# A minibinder for bacterial Activator of Hsp90 ATPase homologue 1/2-like C-terminal domain-containing protein

Target sequence: MLDPIVKTIEVPCDQQKAFTVFLDEMASWWPLDKFTTSMMKGAPAKSIKVDTREGGKIIEIGSDDSETLWGTITTYDPYGFFSMDFHIPGPPAFEVGKFSHVEVKFTKLAEQQTQVELTQTNLEVFEDMAEGVHGGYNFGWGLIFEQAYKEACSS

Starting binder sequence: GILKIVVNNENLFVSLFEYTTKEDGKKAYAFQLLIKDPKTGEVDFVYDVYPDVKEFKAEAVKILEEQLGKLSPDQPPEVREDLKEIIKALKEN

In silico complex, binder last:
Amino acid sequence: MLDPIVKTIEVPCDQQKAFTVFLDEMASWWPLDKFTTSMMKGAPAKSIKVDTREGGKIIEIGSDDSETLWGTITTYDPYGFFSMDFHIPGPPAFEVGKFSHVEVKFTKLAEQQTQVELTQTNLEVFEDMAEGVHGGYNFGWGLIFEQAYKEACSS
Amino acid sequence: GILKIVVNNENLFVSLFEYTTKEDGKKAYAFQLLIKDPKTGEVDFVYDVYPDVKEFKAEAVKILEEQLGKLSPDQPPEVREDLKEIIKALKEN
Repeated sequence: MLDPIVKTIEVPCDQQKAFTVFLDEMASWWPLDKFTTSMMKGAPAKSIKVDTREGGKIIEIGSDDSETLWGTITTYDPYGFFSMDFHIPGPPAFEVGKFSHVEVKFTKLAEQQTQVELTQTNLEVFEDMAEGVHGGYNFGWGLIFEQAYKEACSS
Repeated sequence: GILKIVVNNENLFVSLFEYTTKEDGKKAYAFQLLIKDPKTGEVDFVYDVYPDVKEFKAEAVKILEEQLGKLSPDQPPEVREDLKEIIKALKEN
């Protein structure tokens, strides 16, 4: 049983901005030149399309206009919470159709201060590769969530 | 078999895998390395894929030895220890 990945930050914006920056502006802050299926194939991604609703899909757009499904929003409760089934296909888990689960909680601390907590579970679906996938996400959220997303909230 | 080496600590993630590509059913070997600078928080990222296991091991050792030689003195000692263990494992297999 793998431990949940839990990352908690505080961002200098209100709850609504923290929520909308995460989902509606994902393409603008996600490190498209690193943490994408496209870069694992040798070229940066061009964008990420997020359909921001329950059942909405999260799709990487490659520089060749190829589409790679990352997941589906499973709960959409603005501006306090959303969840998604989520996986960026890449070695050793290139399979489309297996997903971890990610929950993001936004808690108002002050008028311009929001706590954002990201929790990722269900990495056991990757079976023999689960330890490697867990390590990759645990390390990757340090750059993606704790740095890139946080910086976007400060703009 | 599947070659798997996974190391994960606060400042170092290394993963080395053998896998079978879906496009042509051939074996491939993936090397992923992330090293976080303990002072700045910046991360060096290496990701390479190789069709040949001998090339894979040689290049992984070369990259890991380069990283070992330029490690910040501010790195926790387990980063250096882990890199040495991975290099040893690659040379023995």

Every structure and binding outcome here is computed, and nothing has been measured.

## The binder's sheet and its adjoining loops

The first mutant, N8S with F17H, is a better predicted binder than the start and becomes the running best. On binder strand 2, histidine rests against target P92 and M129 as phenylalanine does, while S8 on strand 1 gives up a faint contact with target G135. The gain may arise nearby: binder K4 forms a salt bridge with target E131, and binder I2 and K22 reach target D128 and E95, respectively.

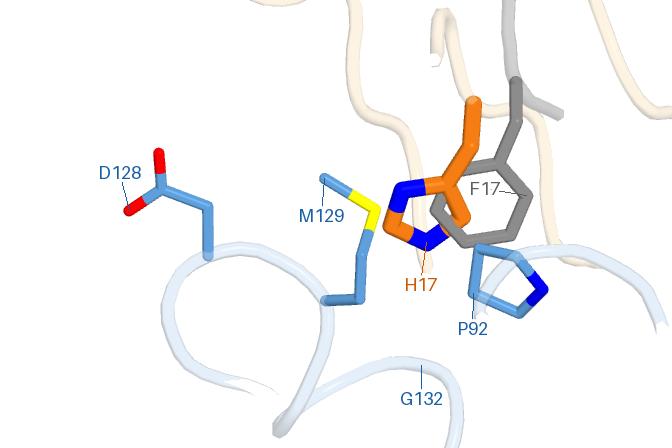
F17H, with the old side chain in gray, the new one in orange, and target P92, D128, M129 and G132 in blue. Dashes in these pictures mark polar contacts in a single prediction; the discussion ignores those that don't recur across predictions.

F13L with V43E is expected to hurt. Binder F13, on strand 2, lies across target G135, G136 and F139, whereas leucine keeps only G135. Glycines leave a helix surface open, which plausibly suits a flat ring. On strand 4, E43 still meets target L143, but puts a charge beside a hydrophobic residue.

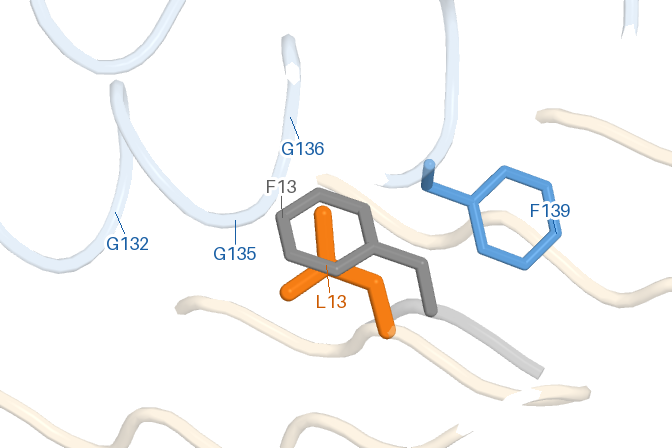
F13L beside target G132, G135, G136 and F139.

Pairing K36G with V43I gives a poorer predicted binder. Glycine removes the light contacts that K36, on strand 3, makes with target F139, L143 and Q147. Isoleucine extends from target L143 to K34 and F35, and binder S8 gains a hydrogen bond to target G135, but binder Y19 leaves target F94. A glycine that loosens the strand could outweigh the additions.

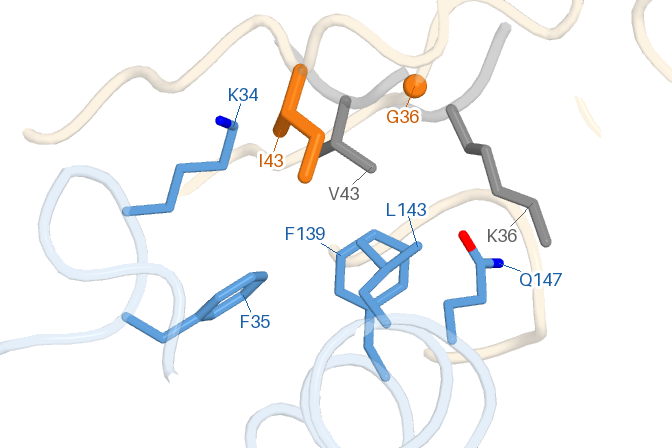
V43I and K36G with target K34, F35, F139, L143 and Q147.

The F45K and D82A mutant is also predicted to bind more poorly. On strand 4, F45 sits against target K34 and M39, and lysine trades that packing for a hydrogen bond to the K34 backbone. The lost nonpolar contact is a likely cost. Position 82, in binder helix 2, has no lasting target contact in either form, though an effect on the fold is possible.

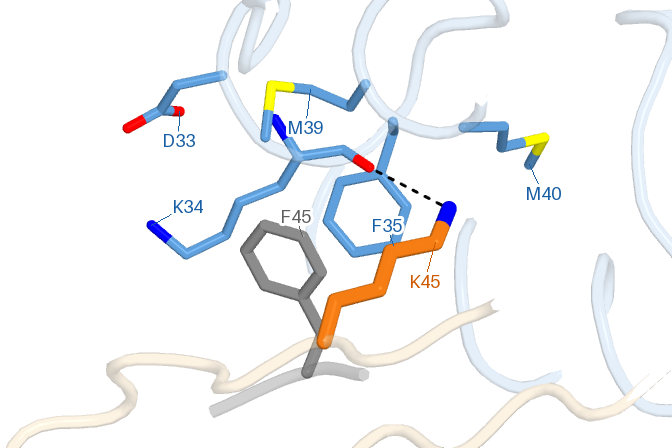
F45K near target D33, K34, F35, M39 and M40.

Y19F together with K22L is expected to hurt binding. The ring at binder position 19 stays on target F94 without its hydroxyl. In the neighboring loop, leucine still touches target E95 but cannot replace lysine's salt bridge to it, which may explain the decline.

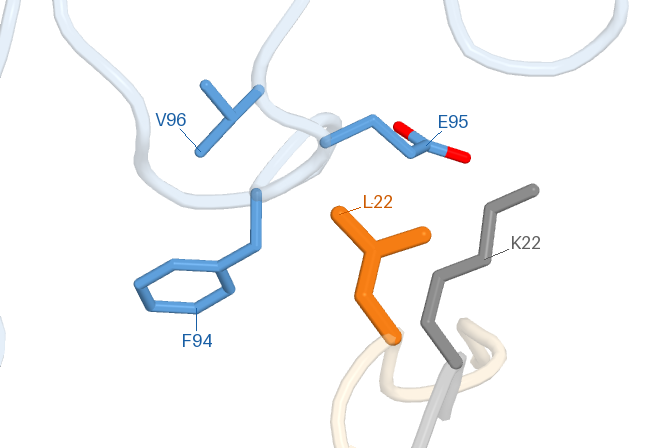
K22L beside target F94, E95 and V96.

K4M with E10Q leaves predicted binding about the same, so the running best stands. Methionine drops the salt bridge to target E131, while loop position 10 grazes target F139 either way. Binder I2, Y19 and K22 also lose packing, perhaps offset by a new hydrogen bond from binder S8 to the backbone of target G135.

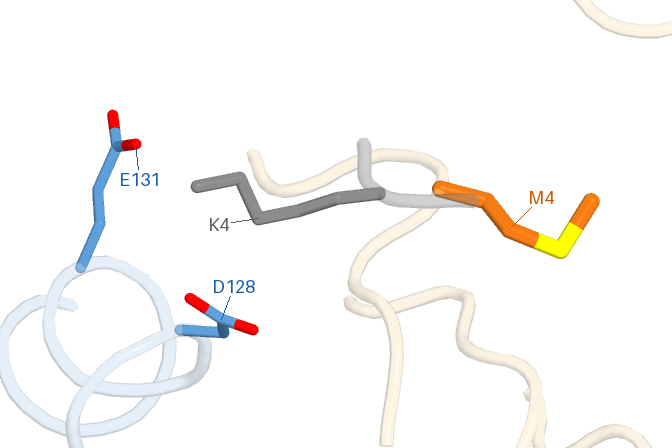
K4M with target D128 and E131.

## Around the target helix from E131 to F139

L34G with K36Y makes a better predicted binder, and both strand 3 mutations are carried forward. Their own contacts do not explain it: glycine retains only a trace of leucine's contact with target F139, and tyrosine just brushes target F139 and Q147. Binder S8, however, now hydrogen bonds to target N138 and the G135 backbone. Removing leucine's bulk may let the sheet settle differently against this helix.

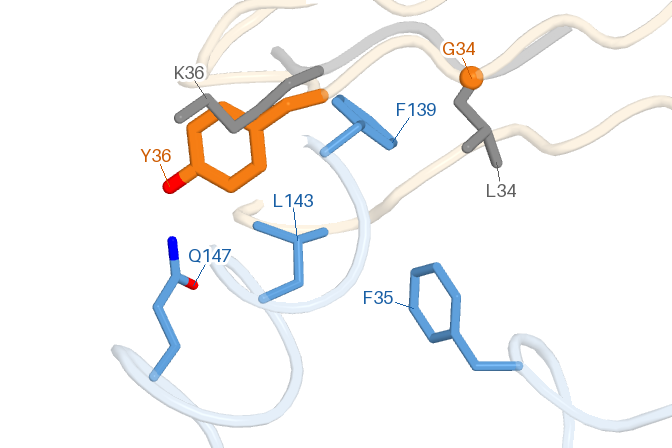
K36Y and L34G among target F35, F139, L143 and Q147.

Against this new running best, S8G with L12H is expected to hurt. Without the serine, position 8 loses its hydrogen bonds to target G135 and N138, and binder K4 also loses packing against target E131. Position 12 on strand 2 remains at the fringe of target F139, so the missing serine is the likelier cause.

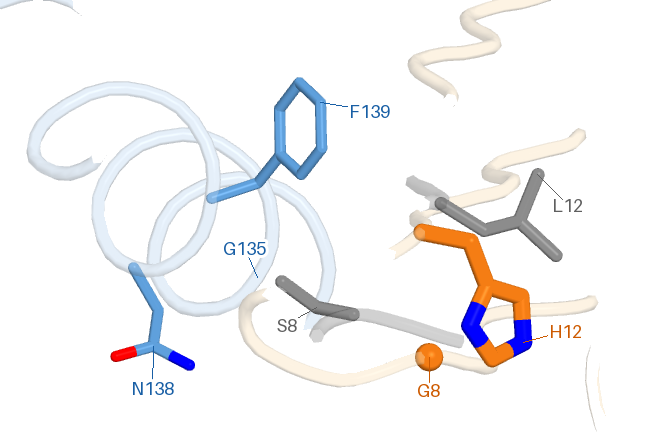
S8G and L12H beside target G135, N138 and F139.

The V6K and V49L mutant is a far poorer predicted binder. On strand 1, V6 fits against target E131 and G132. Lysine hydrogen bonds to the E131 backbone but leaves G132, and both the binder K4 salt bridge and the bond from binder S8 to target G135 disappear, suggesting that the long side chain displaces the strand. On strand 4, L49 has less contact with target P91 than valine does.

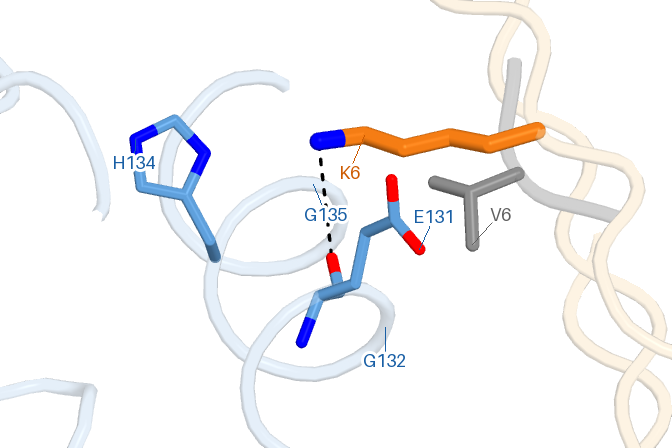
V6K with target E131, G132, H134 and G135.

Combining K4M, Q32M and Y47F makes little difference to predicted binding, and none is kept. Binder M4 touches target E131 without a salt bridge. On strand 3, M32 loses glutamine's hydrogen bond to the target P91 backbone, and on strand 4, F47 keeps target P91 but not M40. These contacts may be dispensable, or new packing of binder Y36 against target F139 may compensate.

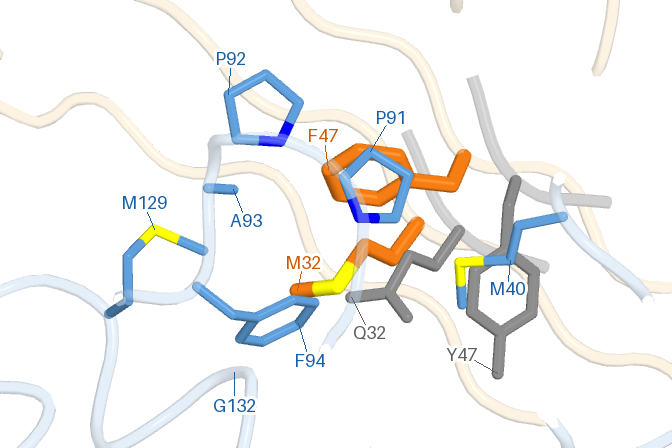
Y47F and Q32M near target M40, P91, P92, A93, F94, M129 and G132.

V6H with F13T is expected to hurt greatly. Histidine keeps target G132 but loses E131, while threonine keeps target F139 but no longer covers G135 and G136. The hydrogen bond from binder S8 to target N138 goes too. Both mutations put polar groups where nonpolar side chains meet the helix, and either could drive the drop.

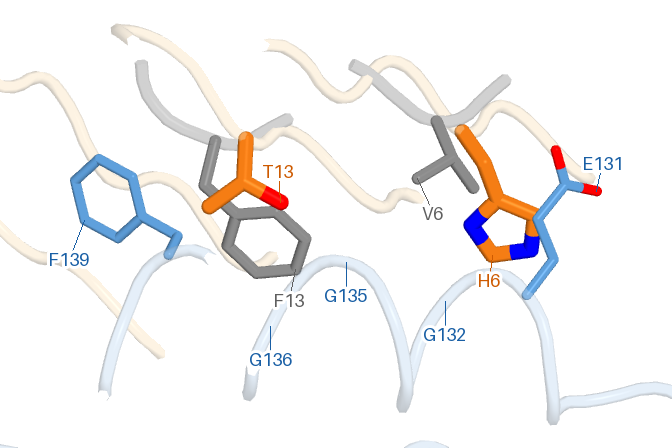
F13T and V6H with target E131, G132, G135, G136 and F139.

N11K plus V43I yields a poorer predicted binder, for reasons the contacts do not reveal. Loop position 11 skims target F139 before and after, and isoleucine lies against target F139 and L143 just as valine does.

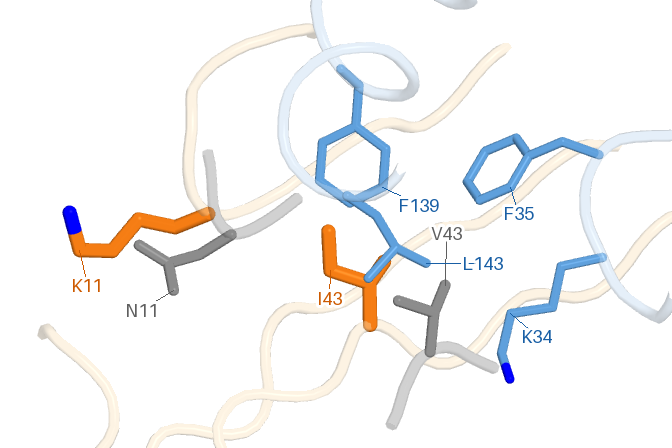
V43I and N11K beside target K34, F35, F139 and L143.

## The target loops and the helix between them

A30L with F45L is expected to help, and this mutant becomes the running best. On strand 3, L30 offers target P91 a larger nonpolar surface than alanine. On strand 4, L45 nestles against target K34 and F35, which the phenylalanine by now only grazes. Binder Y36 also gains packing with target F139 and Q147, although binder Y19 and K22 lose theirs with target M129 and E95. A closer hydrophobic fit is plausible, but neither leucine can be credited alone.

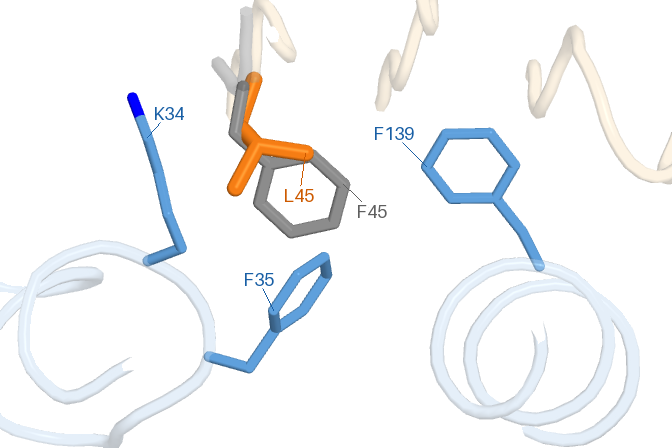
F45L with target K34, F35 and F139.

The triple mutant N9Q, H17I and K84E is a better predicted binder again, and all three mutations are kept. Isoleucine gives up histidine's hydrogen bond to the target D128 backbone but offers target M129 a fully nonpolar partner. Binder Q9 stays peripheral, near target F139, and position 84 in helix 2 makes no persistent target contact. Binder V6, Y19 and Q32 gain packing with target G132, M129 and P91, respectively, hinting that the sheet sits more snugly.

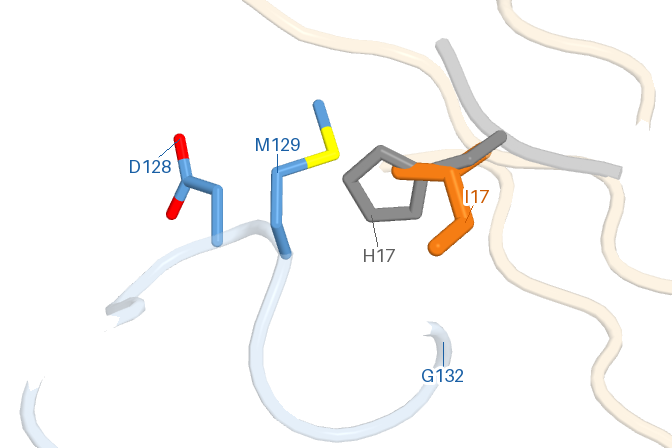
H17I beside target D128, M129 and G132.

Predicted binding is essentially unchanged by E10R with Q32E, and the pair is not adopted. Arginine makes only glancing contact with target F139 and Q147, and glutamate leans on target P91 as glutamine does. Charge may matter little at these sites, unless the effects cancel.

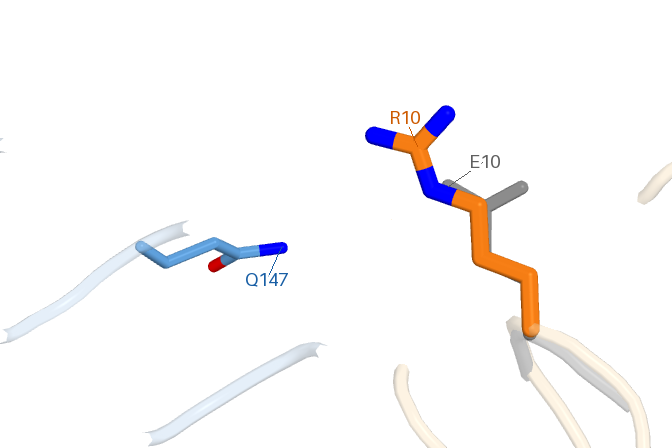
E10R near target Q147.

F13L with V49P gives a poorer predicted binder than the running best. Here leucine preserves the contacts with target G135, G136 and F139, but proline loses valine's contact with target P92 and may distort strand 4. Binder V6, I17 and Y19 lose packing with target G132, M129 and P92, which a new hydrogen bond from binder Y36 to target Q147 apparently cannot offset.

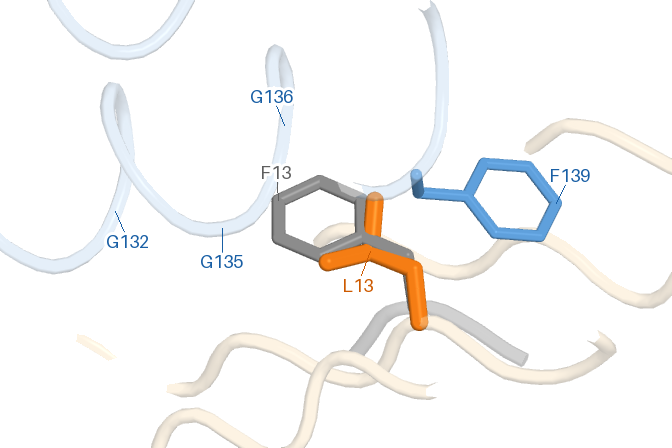
F13L with target G132, G135, G136 and F139.

## The whole interface

The overall best design carries N8S, N9Q, F17I (by way of histidine), A30L, L34G, K36Y, F45L and K84E. It is a far better predicted binder than the start, and its interface is modelled with confidence.

Final binder sequence: GILKIVVSQENLFVSLIEYTTKEDGKKAYLFQLGIYDPKTGEVDLVYDVYPDVKEFKAEAVKILEEQLGKLSPDQPPEVREDLEEIIKALKEN

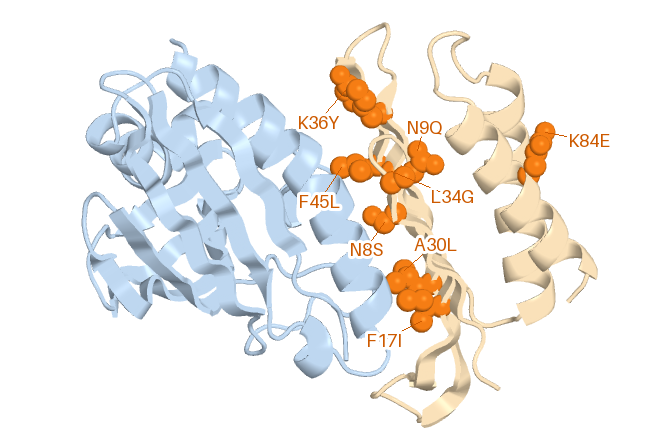
The final complex, with the target in pale blue, the binder in pale orange, and side chains that differ from the start as orange spheres.

Because every mutant combines mutations, preferences at single positions are inferences. The predictions favor a sheet lying close against the target's glycine-rich helix. That means a compact binder V6 at target E131 and G132, a small hydrogen-bonding S8 at target G135 and N138, and an aromatic F13 over target G135, G136 and F139. Binder G34 and Y36 are favored as a pair near target F139, with valine at binder position 43 against target F139 and L143.

Around the helix, the predictions favor mostly nonpolar partners: binder I17 and Y19 at target M129, binder L30, Y47 and V49 along target P91 and P92, and binder L45 at target K34 and F35. At the edge, binder K22 appears worth keeping for its salt bridge to target E95, whereas the one from binder K4 to target E131 seems replaceable.

The largest predicted losses come in mutants with a bigger, polar residue at binder position 6. The predictions also disfavor mutants that shrink binder F13, remove the S8 side chain, replace V43 or V49 even with a similar residue, or put a charge at position 43 or 45.